Nanobody substitutions against an AlpA family phage regulatory protein

The target is an AlpA family phage regulatory protein from a Pseudomonadota bacterium.

Target sequence: MNGREREMEAERVLVRLPGVIRMTGLGRSTIYRLMAERKFPAPVKLAELLNGWRAADLAEWCDARRSSAGH

Starting nanobody, numbered sequentially along the chain: QVQLVESGGGLVQAGGSLRLSCVVSGSISSAYIMGWYRQAPGKQRELVAAITSDGFPVYVDSVKGRFTISKDNAKKTVYLQMNSLKPEDTADYFCNLGLYGSPTAEVWGQGTQVTVSS

Structure prediction before any mutation:
Amino acid sequence: MNGREREMEAERVLVRLPGVIRMTGLGRSTIYRLMAERKFPAPVKLAELLNGWRAADLAEWCDARRSSAGH
Amino acid sequence: QVQLVESGGGLVQAGGSLRLSCVVSGSISSAYIMGWYRQAPGKQRELVAAITSDGFPVYVDSVKGRFTISKDNAKKTVYLQMNSLKPEDTADYFCNLGLYGSPTAEVWGQGTQVTVSS
Repeated sequence: MNGREREMEAERVLVRLPGVIRMTGLGRSTIYRLMAERKFPAPVKLAELLNGWRAADLAEWCDARRSSAGH
Repeated sequence: QVQLVESGGGLVQAGGSLRLSCVVSGSISSAYIMGWYRQAPGKQRELVAAITSDGFPVYVDSVKGRFTISKDNAKKTVYLQMNSLKPEDTADYFCNLGLYGSPTAEVWGQGTQVTVSS
């Protein structure tokens, strides 16, 4: 990863659905189902009818699964 | 503010069908997920099916292939078509709307009872 690519990732606080899929390994249907079950981080509004997820919230969600699995 | 009005519940024989409707009143300017949840006596409320504002449906495994969620944007209505009903589908069915961008912006309907007799 070169410095420009790392800077772009570091400057992004919000992640759209393709990035959520990459970070979590979950499919679109599973993500929406977990959201509906209140078992996934809620997105935040970026603009009218446009949402994204905080990368920190996704990381925390992923870490909680690792911690549970790592026992 | 946004309100949800449910209809379509009732008593039906096993193998029968019902269609639930959830009419949204008010204006929605955010992306959303609308869905149907159910609660049987002595059990916790559980997701049945949901649909996003752009029309993507999701289902729990127990209803997949039997229930269909859909929406009519012109009527601001979300439907749940329930086919091949079983006694274990008996529950109070609740409509829910979750507005993205506001963690406290969640609206529930009052519920509609579905009773499936054997």

All structures and binding outcomes here are computed predictions, and none comes from an experiment.

Is there any binding benefit from p.Val58Ile in the nanobody's CDR2? None: it is a predicted liability. Val58 rests against target Ser29, whereas the longer isoleucine meets target Tyr32 instead, and framework Leu47 loses touch with target Glu37. The extra bulk may disturb the fit along this helix. The starting sequence remains the working design, the best so far.

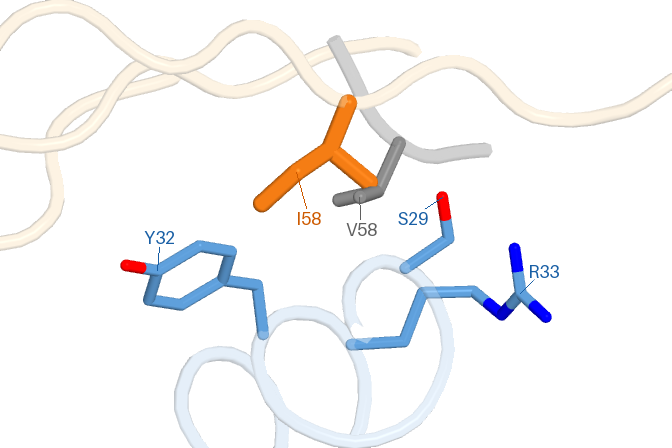
Binder p.Val58Ile beside target Ser29, Tyr32 and Arg33, with the old side chain gray, the new one orange and target residues blue. Each close-up shows one of several predicted models, with close polar atoms joined by dashes; the discussion ignores those that don't recur across predictions.

Do p.Ala50Arg, p.Val58Ala and p.Tyr100Trp leave the target bound more firmly than the working design does? No, far less firmly, by prediction. The variant has no reliable placement, so its contacts cannot be read. Beforehand, CDR2 Ala50 grazes target Ala36, Val58 meets target Ser29, and CDR3 Tyr100 lies against target Met35, Pro43 and Asn51. Crowding by arginine or tryptophan is plausible, but no single substitution can be blamed.

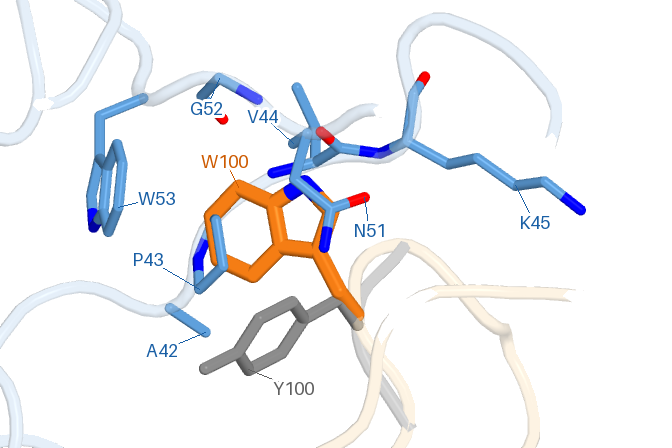
Binder p.Tyr100Trp, overlaid on the earlier pose, near target Pro43, Val44, Lys45 and Asn51.

Is p.Thr52Val with p.Gly98Leu an upgrade for binding? Yes, a predicted upgrade, and both are carried forward. In CDR2, valine keeps threonine's contact with target Tyr32 while trading a hydroxyl for a methyl. In CDR3, leucine reaches target Arg38 where glycine had no lasting contact, and framework Tyr37 gains a hydrogen bond to that arginine. Either added nonpolar surface could be helping.

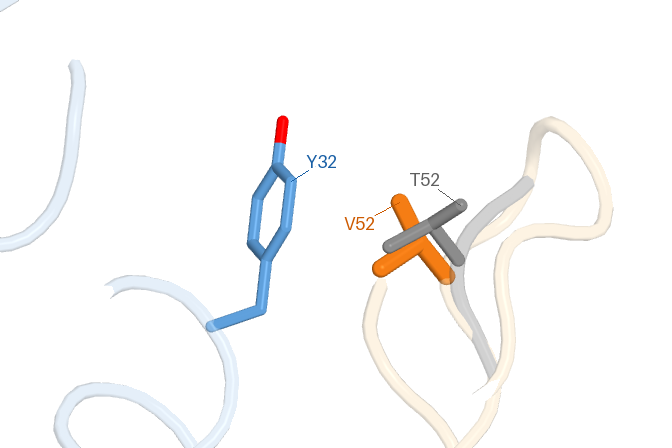
Binder p.Thr52Val beside target Tyr32.

Would the p.Met34Ile variant bind more weakly or more strongly than the working design? Probably neither; the predictions are roughly equal. Neither side chain at this CDR1 position holds a contact with the target, which likely explains the indifference. Met34 stays.

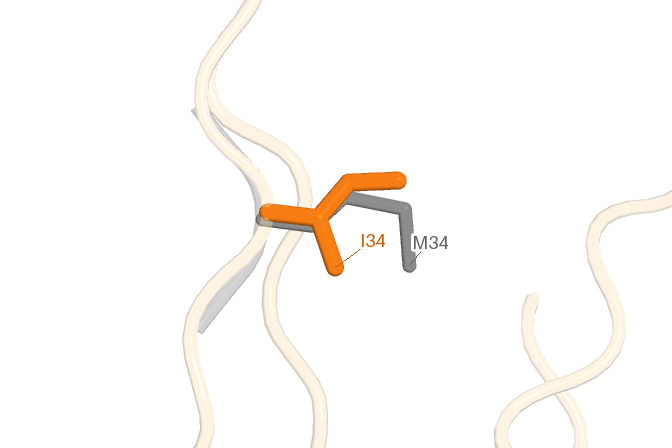
Binder p.Met34Ile, with no target residue near enough to draw.

Is the p.Ile33Val variant a poorer binder than the working design? Yes, it is predicted to be poorer, and is dropped. Ile33 in CDR1 leans on target Met35. Valine touches both Met35 and Ala36 of the target, and binder Asp54 gains a hydrogen bond to target Tyr32, so the contacts do not explain the decline.

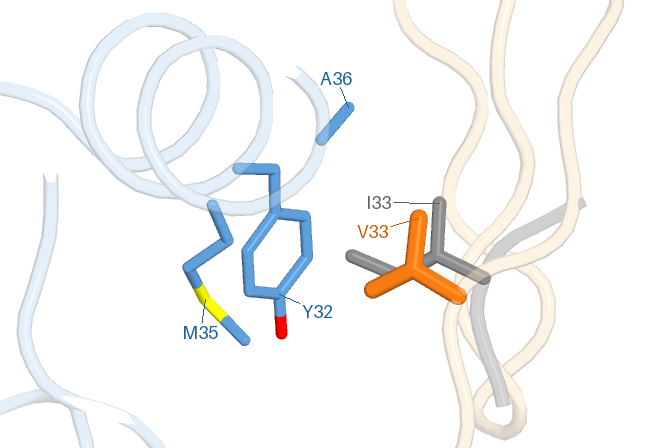
Binder p.Ile33Val near target Tyr32, Met35 and Ala36.

Does p.Ile33Met bring any binding benefit? Yes, a predicted benefit, and it joins the working design. Where isoleucine meets only Met35, methionine spans target Tyr32, Met35 and Ala36, suggesting that a long, flexible nonpolar chain suits this helix face. The pose shifts, bringing the binder's own Tyr32 against target Met35, Ala42 and Pro43, although binder Tyr37 and Asn96 lose their hydrogen bonds to target Arg38.

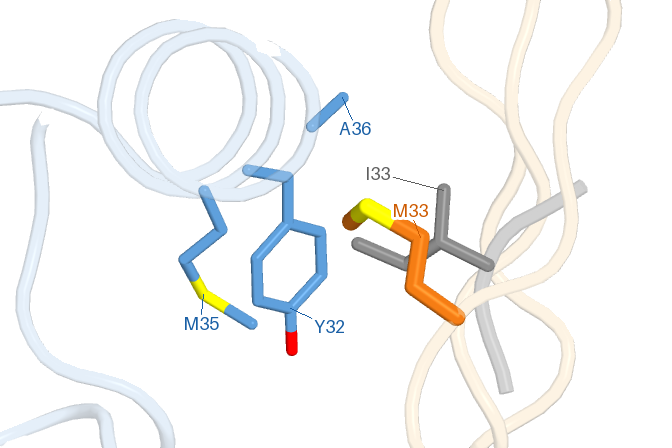
Binder p.Ile33Met near target Tyr32, Met35 and Ala36.

I'm curious whether p.Ser29Lys, p.Ser53Ile and p.Gly55Asp tighten the hold on the target. Do they? No, the modelled hold is looser than the working design's. Binder Ser29, in CDR1, has a backbone hydrogen bond to target Lys45, which the like-charged lysine only brushes. In CDR2, Ile53 trades serine's hydrogen bond to target Asn51 for contact with target Tyr32 and Trp53, while position 55 stays clear of the target. The lost bonds may outweigh the new packing.

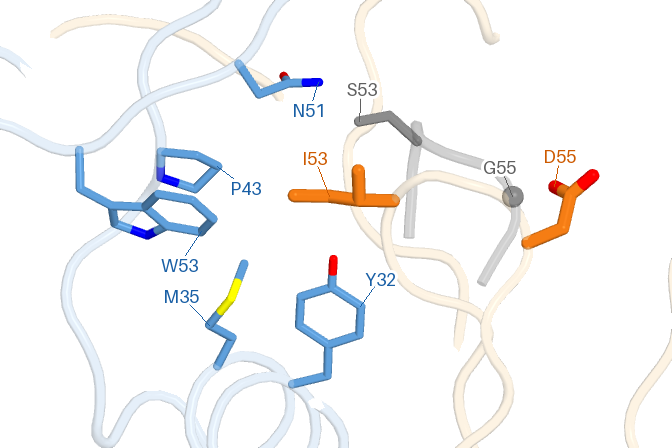
Binder p.Ser53Ile and p.Gly55Asp, with target Tyr32, Asn51 and Trp53.

Do p.Met33Asp, p.Ser53Leu and p.Asp54Gly upgrade the working design? No, they are a predicted downgrade. Asp33 only skims target Met35 and Arg38, and Gly54 gives up the hydrogen bond to target Tyr32. Leu53 replaces serine's bond with packing against target Tyr32, Met35, Asn51 and Trp53, and the pose moves. A charge in methionine's nonpolar seat is one plausible cost.

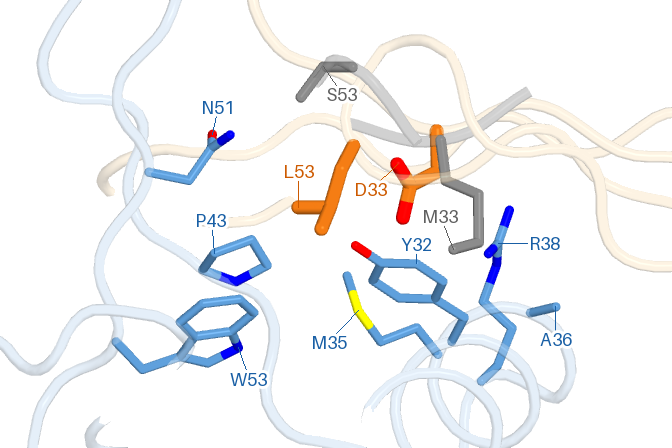
Binder p.Ser53Leu and p.Met33Asp near target Tyr32, Met35, Arg38 and Trp53.

Would p.Tyr32Thr, p.Phe56Trp and p.Thr104Ala make binding weaker or stronger? Stronger, most likely, by prediction, and all three enter the working design. In CDR2, Trp56 keeps phenylalanine's contacts with target Arg28 and Tyr32 and adds a hydrogen bond to target Ser29, something a phenyl ring cannot offer. The smaller Thr32 retains only target Pro43, and CDR3 Ala104 draws back from target Ala42, which binder Leu98 now reaches. Binder Tyr37 and Asn96 bond to target Arg38 again. The credit belongs to the set.

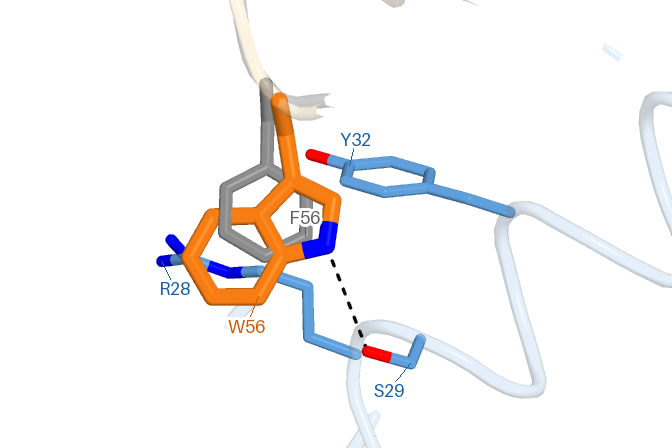
Binder p.Phe56Trp beside target Arg28, Ser29 and Tyr32.

Is a variant with p.Val52Gln, p.Leu98Pro and p.Gly101Asn a poorer binder than the working design? Yes, far poorer in the prediction. Gln52 still meets target Tyr32. Pro98 exchanges leucine's packing against target Arg38 and Ala42 for contact with target Ala36 and a backbone bond to Arg38. Asn101 loses glycine's backbone-to-backbone hydrogen bond with target Pro43, and the pose shifts, perhaps because CDR3 is reshaped.

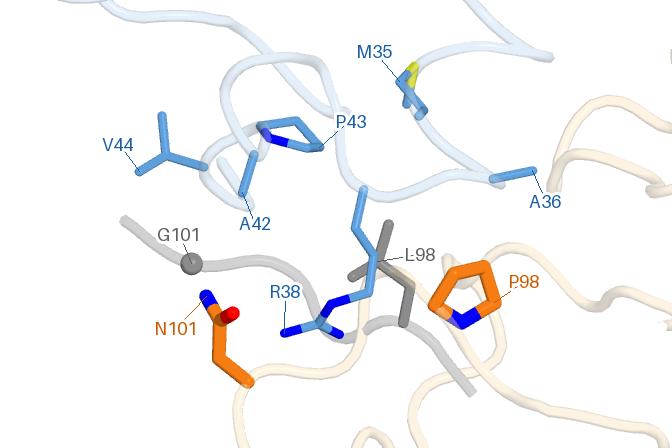
Binder p.Leu98Pro and p.Gly101Asn near target Ala36, Arg38, Ala42 and Pro43.

Any binding benefit from p.Glu106Ile? None; it is a large predicted liability. Glu106 in CDR3 forms a salt bridge with target Arg38. Isoleucine still touches the arginine but cannot balance its charge, and the hydrogen bonds from binder Tyr37 and Asn96 disappear too. The glutamate appears to anchor this polar cluster, and it stays.

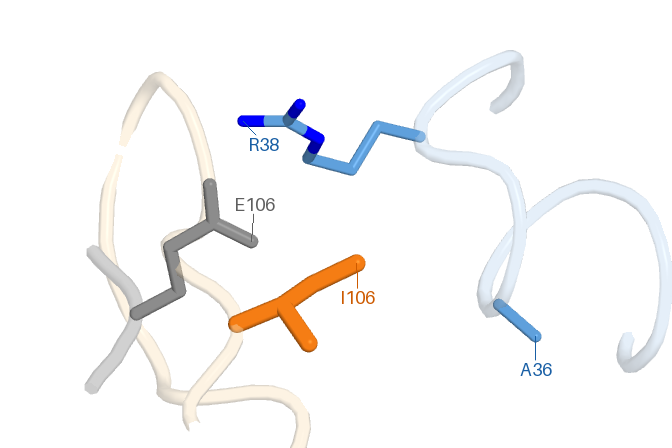
Binder p.Glu106Ile beside target Ala36 and Arg38.

Is the target bound more firmly with p.Ser29Phe, p.Val52Thr and p.Trp56Phe than by the working design? No, much less firmly, the prediction says. Phe29 loses the backbone bond to target Lys45. Thr52 still touches target Tyr32, and Phe56 lies against target Arg28, Ser29 and Tyr32 without tryptophan's hydrogen bond. Losing polar links at separate sites may account for the drop.

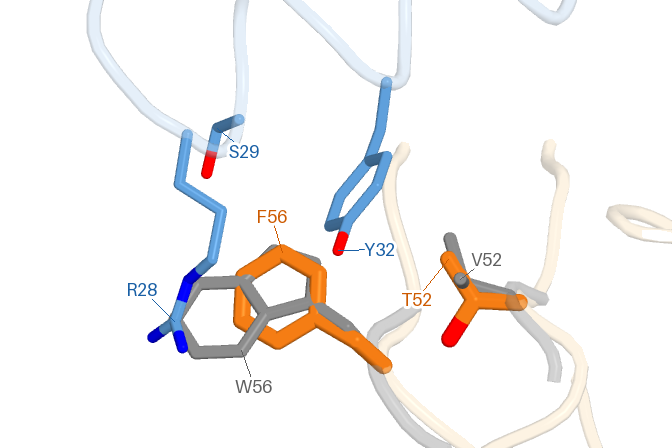
Binder p.Trp56Phe and p.Val52Thr near target Arg28, Ser29 and Tyr32.

Is p.Ser29Ile with p.Tyr100Leu an upgrade? No, it is a steep predicted downgrade. Ile29 also forfeits the bond to target Lys45. Leu100 keeps tyrosine's neighbours, target Pro43, Val44, Lys45 and Asn51, though it may cover them less well than a flat ring. The two effects cannot be separated, and neither substitution is kept.

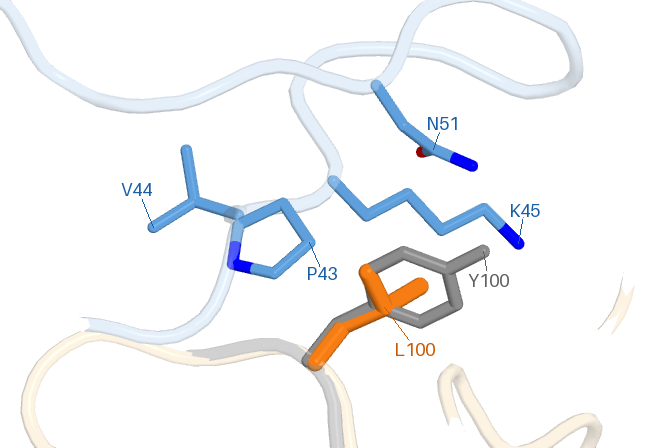
Binder p.Tyr100Leu against target Pro43, Val44, Lys45 and Asn51.

Would p.Val52Tyr, p.Asp54Tyr and p.Ser102Arg weaken or strengthen binding? They are expected to weaken it greatly. Tyr52 adds hydrogen bonds to the target backbone at Tyr32 and Ala36, and Tyr54 preserves aspartate's bond to target Tyr32, but binder Met33 loses target Tyr32 and Met35. In CDR3, Arg102 turns serine's hydrogen bond with target Asp57 into a salt bridge, yet sits close to positively charged target Arg54. Crowding and repulsion could both contribute.

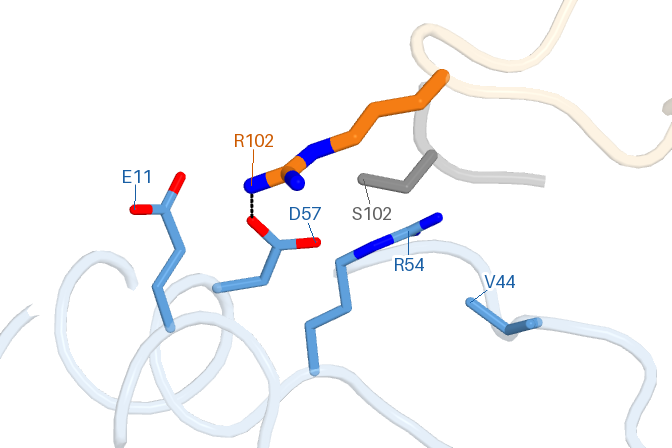
Binder p.Ser102Arg near target Arg54 and Asp57.

Does p.Gly101Pro make a poorer binder than the working design? Yes, a far poorer one, as computed. The backbone bond to target Pro43 vanishes, and neighbouring binder Tyr100 loses target Lys45. Proline has no amide hydrogen to donate, but asparagine also lost this bond, so glycine's small size and flexibility may be what lets the loop approach. Gly101 stays.

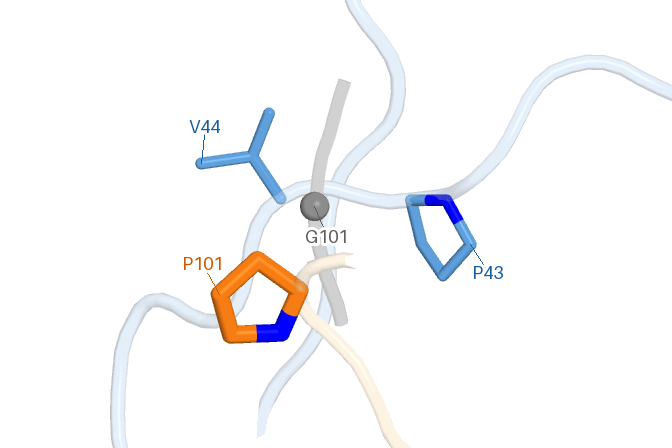
Binder p.Gly101Pro near target Pro43 and Val44.

Is there a binding benefit from p.Thr32Tyr, p.Trp56Phe and p.Leu99Phe? No, together they are a predicted liability. Binder Tyr32 extends threonine's Pro43 contact to target Met35 and Ala42, while binder Leu98 loses Ala42. Phe56 lacks the hydrogen bond to target Ser29, and CDR3 Phe99 gives up leucine's faint touch on target Ala42. The result fits the earlier gain with Thr32 and Trp56 without isolating either.

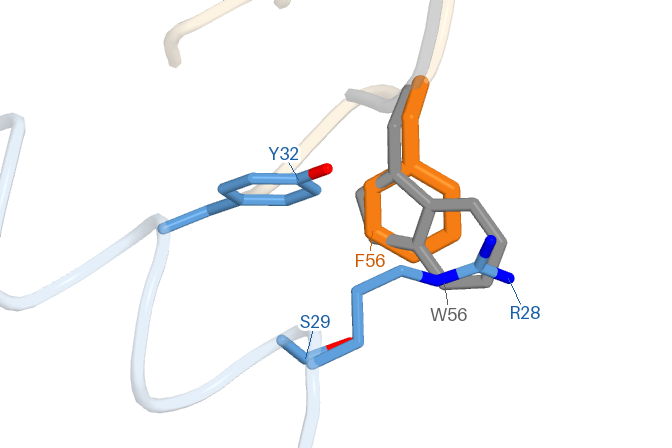
Binder p.Trp56Phe beside target Arg28, Ser29 and Tyr32.

Do p.Ala50Phe, p.Val52Tyr and p.Leu98Gln hold the target more firmly than the working design? No, the predicted hold is far weaker, and no trustworthy pose emerges. Large rings replace Ala50 and Val52, which sit by target Ala36 and Tyr32, and polar glutamine replaces the leucine against target Arg38 and Ala42. Overfilling the CDR2 face is a possible cause, though there are no contacts to confirm it.

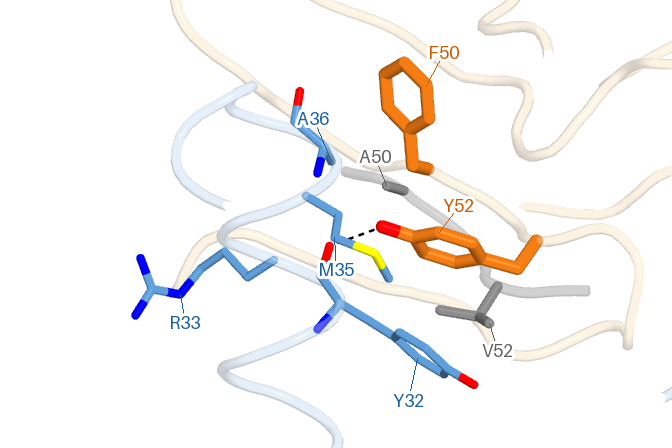
Binder p.Val52Tyr and p.Ala50Phe, with target Tyr32, Arg33, Met35 and Ala36.

The best design overall carries p.Tyr32Thr, p.Ile33Met, p.Thr52Val, p.Phe56Trp, p.Gly98Leu and p.Thr104Ala. It is predicted to bind far better than the starting nanobody, with a confidently modelled interface.

Final sequence: QVQLVESGGGLVQAGGSLRLSCVVSGSISSATMMGWYRQAPGKQRELVAAIVSDGWPVYVDSVKGRFTISKDNAKKTVYLQMNSLKPEDTADYFCNLLLYGSPAAEVWGQGTQVTVSS

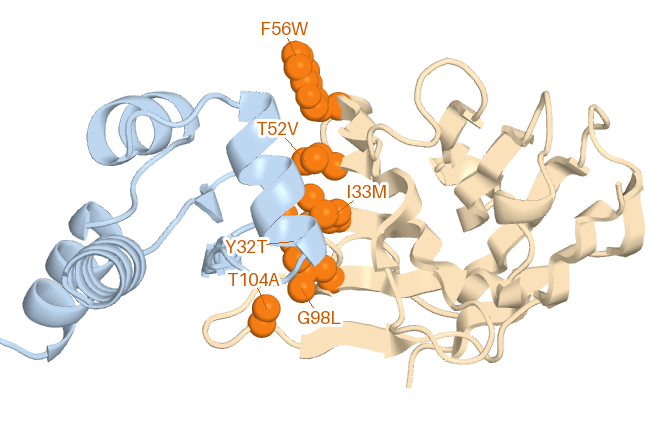
The final complex, with the target pale blue, the binder pale orange and side chains that differ from the start as orange spheres.

What does this target want from a binder? Along the target helix bearing Tyr32, Met35 and Ala36, the predictions favor methionine at binder position 33 and valine at 58, with Val52 and Trp56 supported as parts of successful sets. Around target Arg38, they favor the negative charge of Glu106, accompanied by hydrogen bonds from binder Tyr37 and Asn96 and nonpolar contact from Leu98. Along target Pro43 to Lys45, they favor keeping Gly101 and, less certainly, binder Ser29, Thr32 and Tyr100.

The clearest things to avoid, by prediction, are removing the charge at binder position 106 and putting proline at 101. Bulky residues at 29, 50 and 52, and arginine at 102, appear only in losing combinations, so those warnings are more tentative. Extra contacts alone do not guarantee better predicted binding, especially when existing backbone bonds or the salt bridge are lost.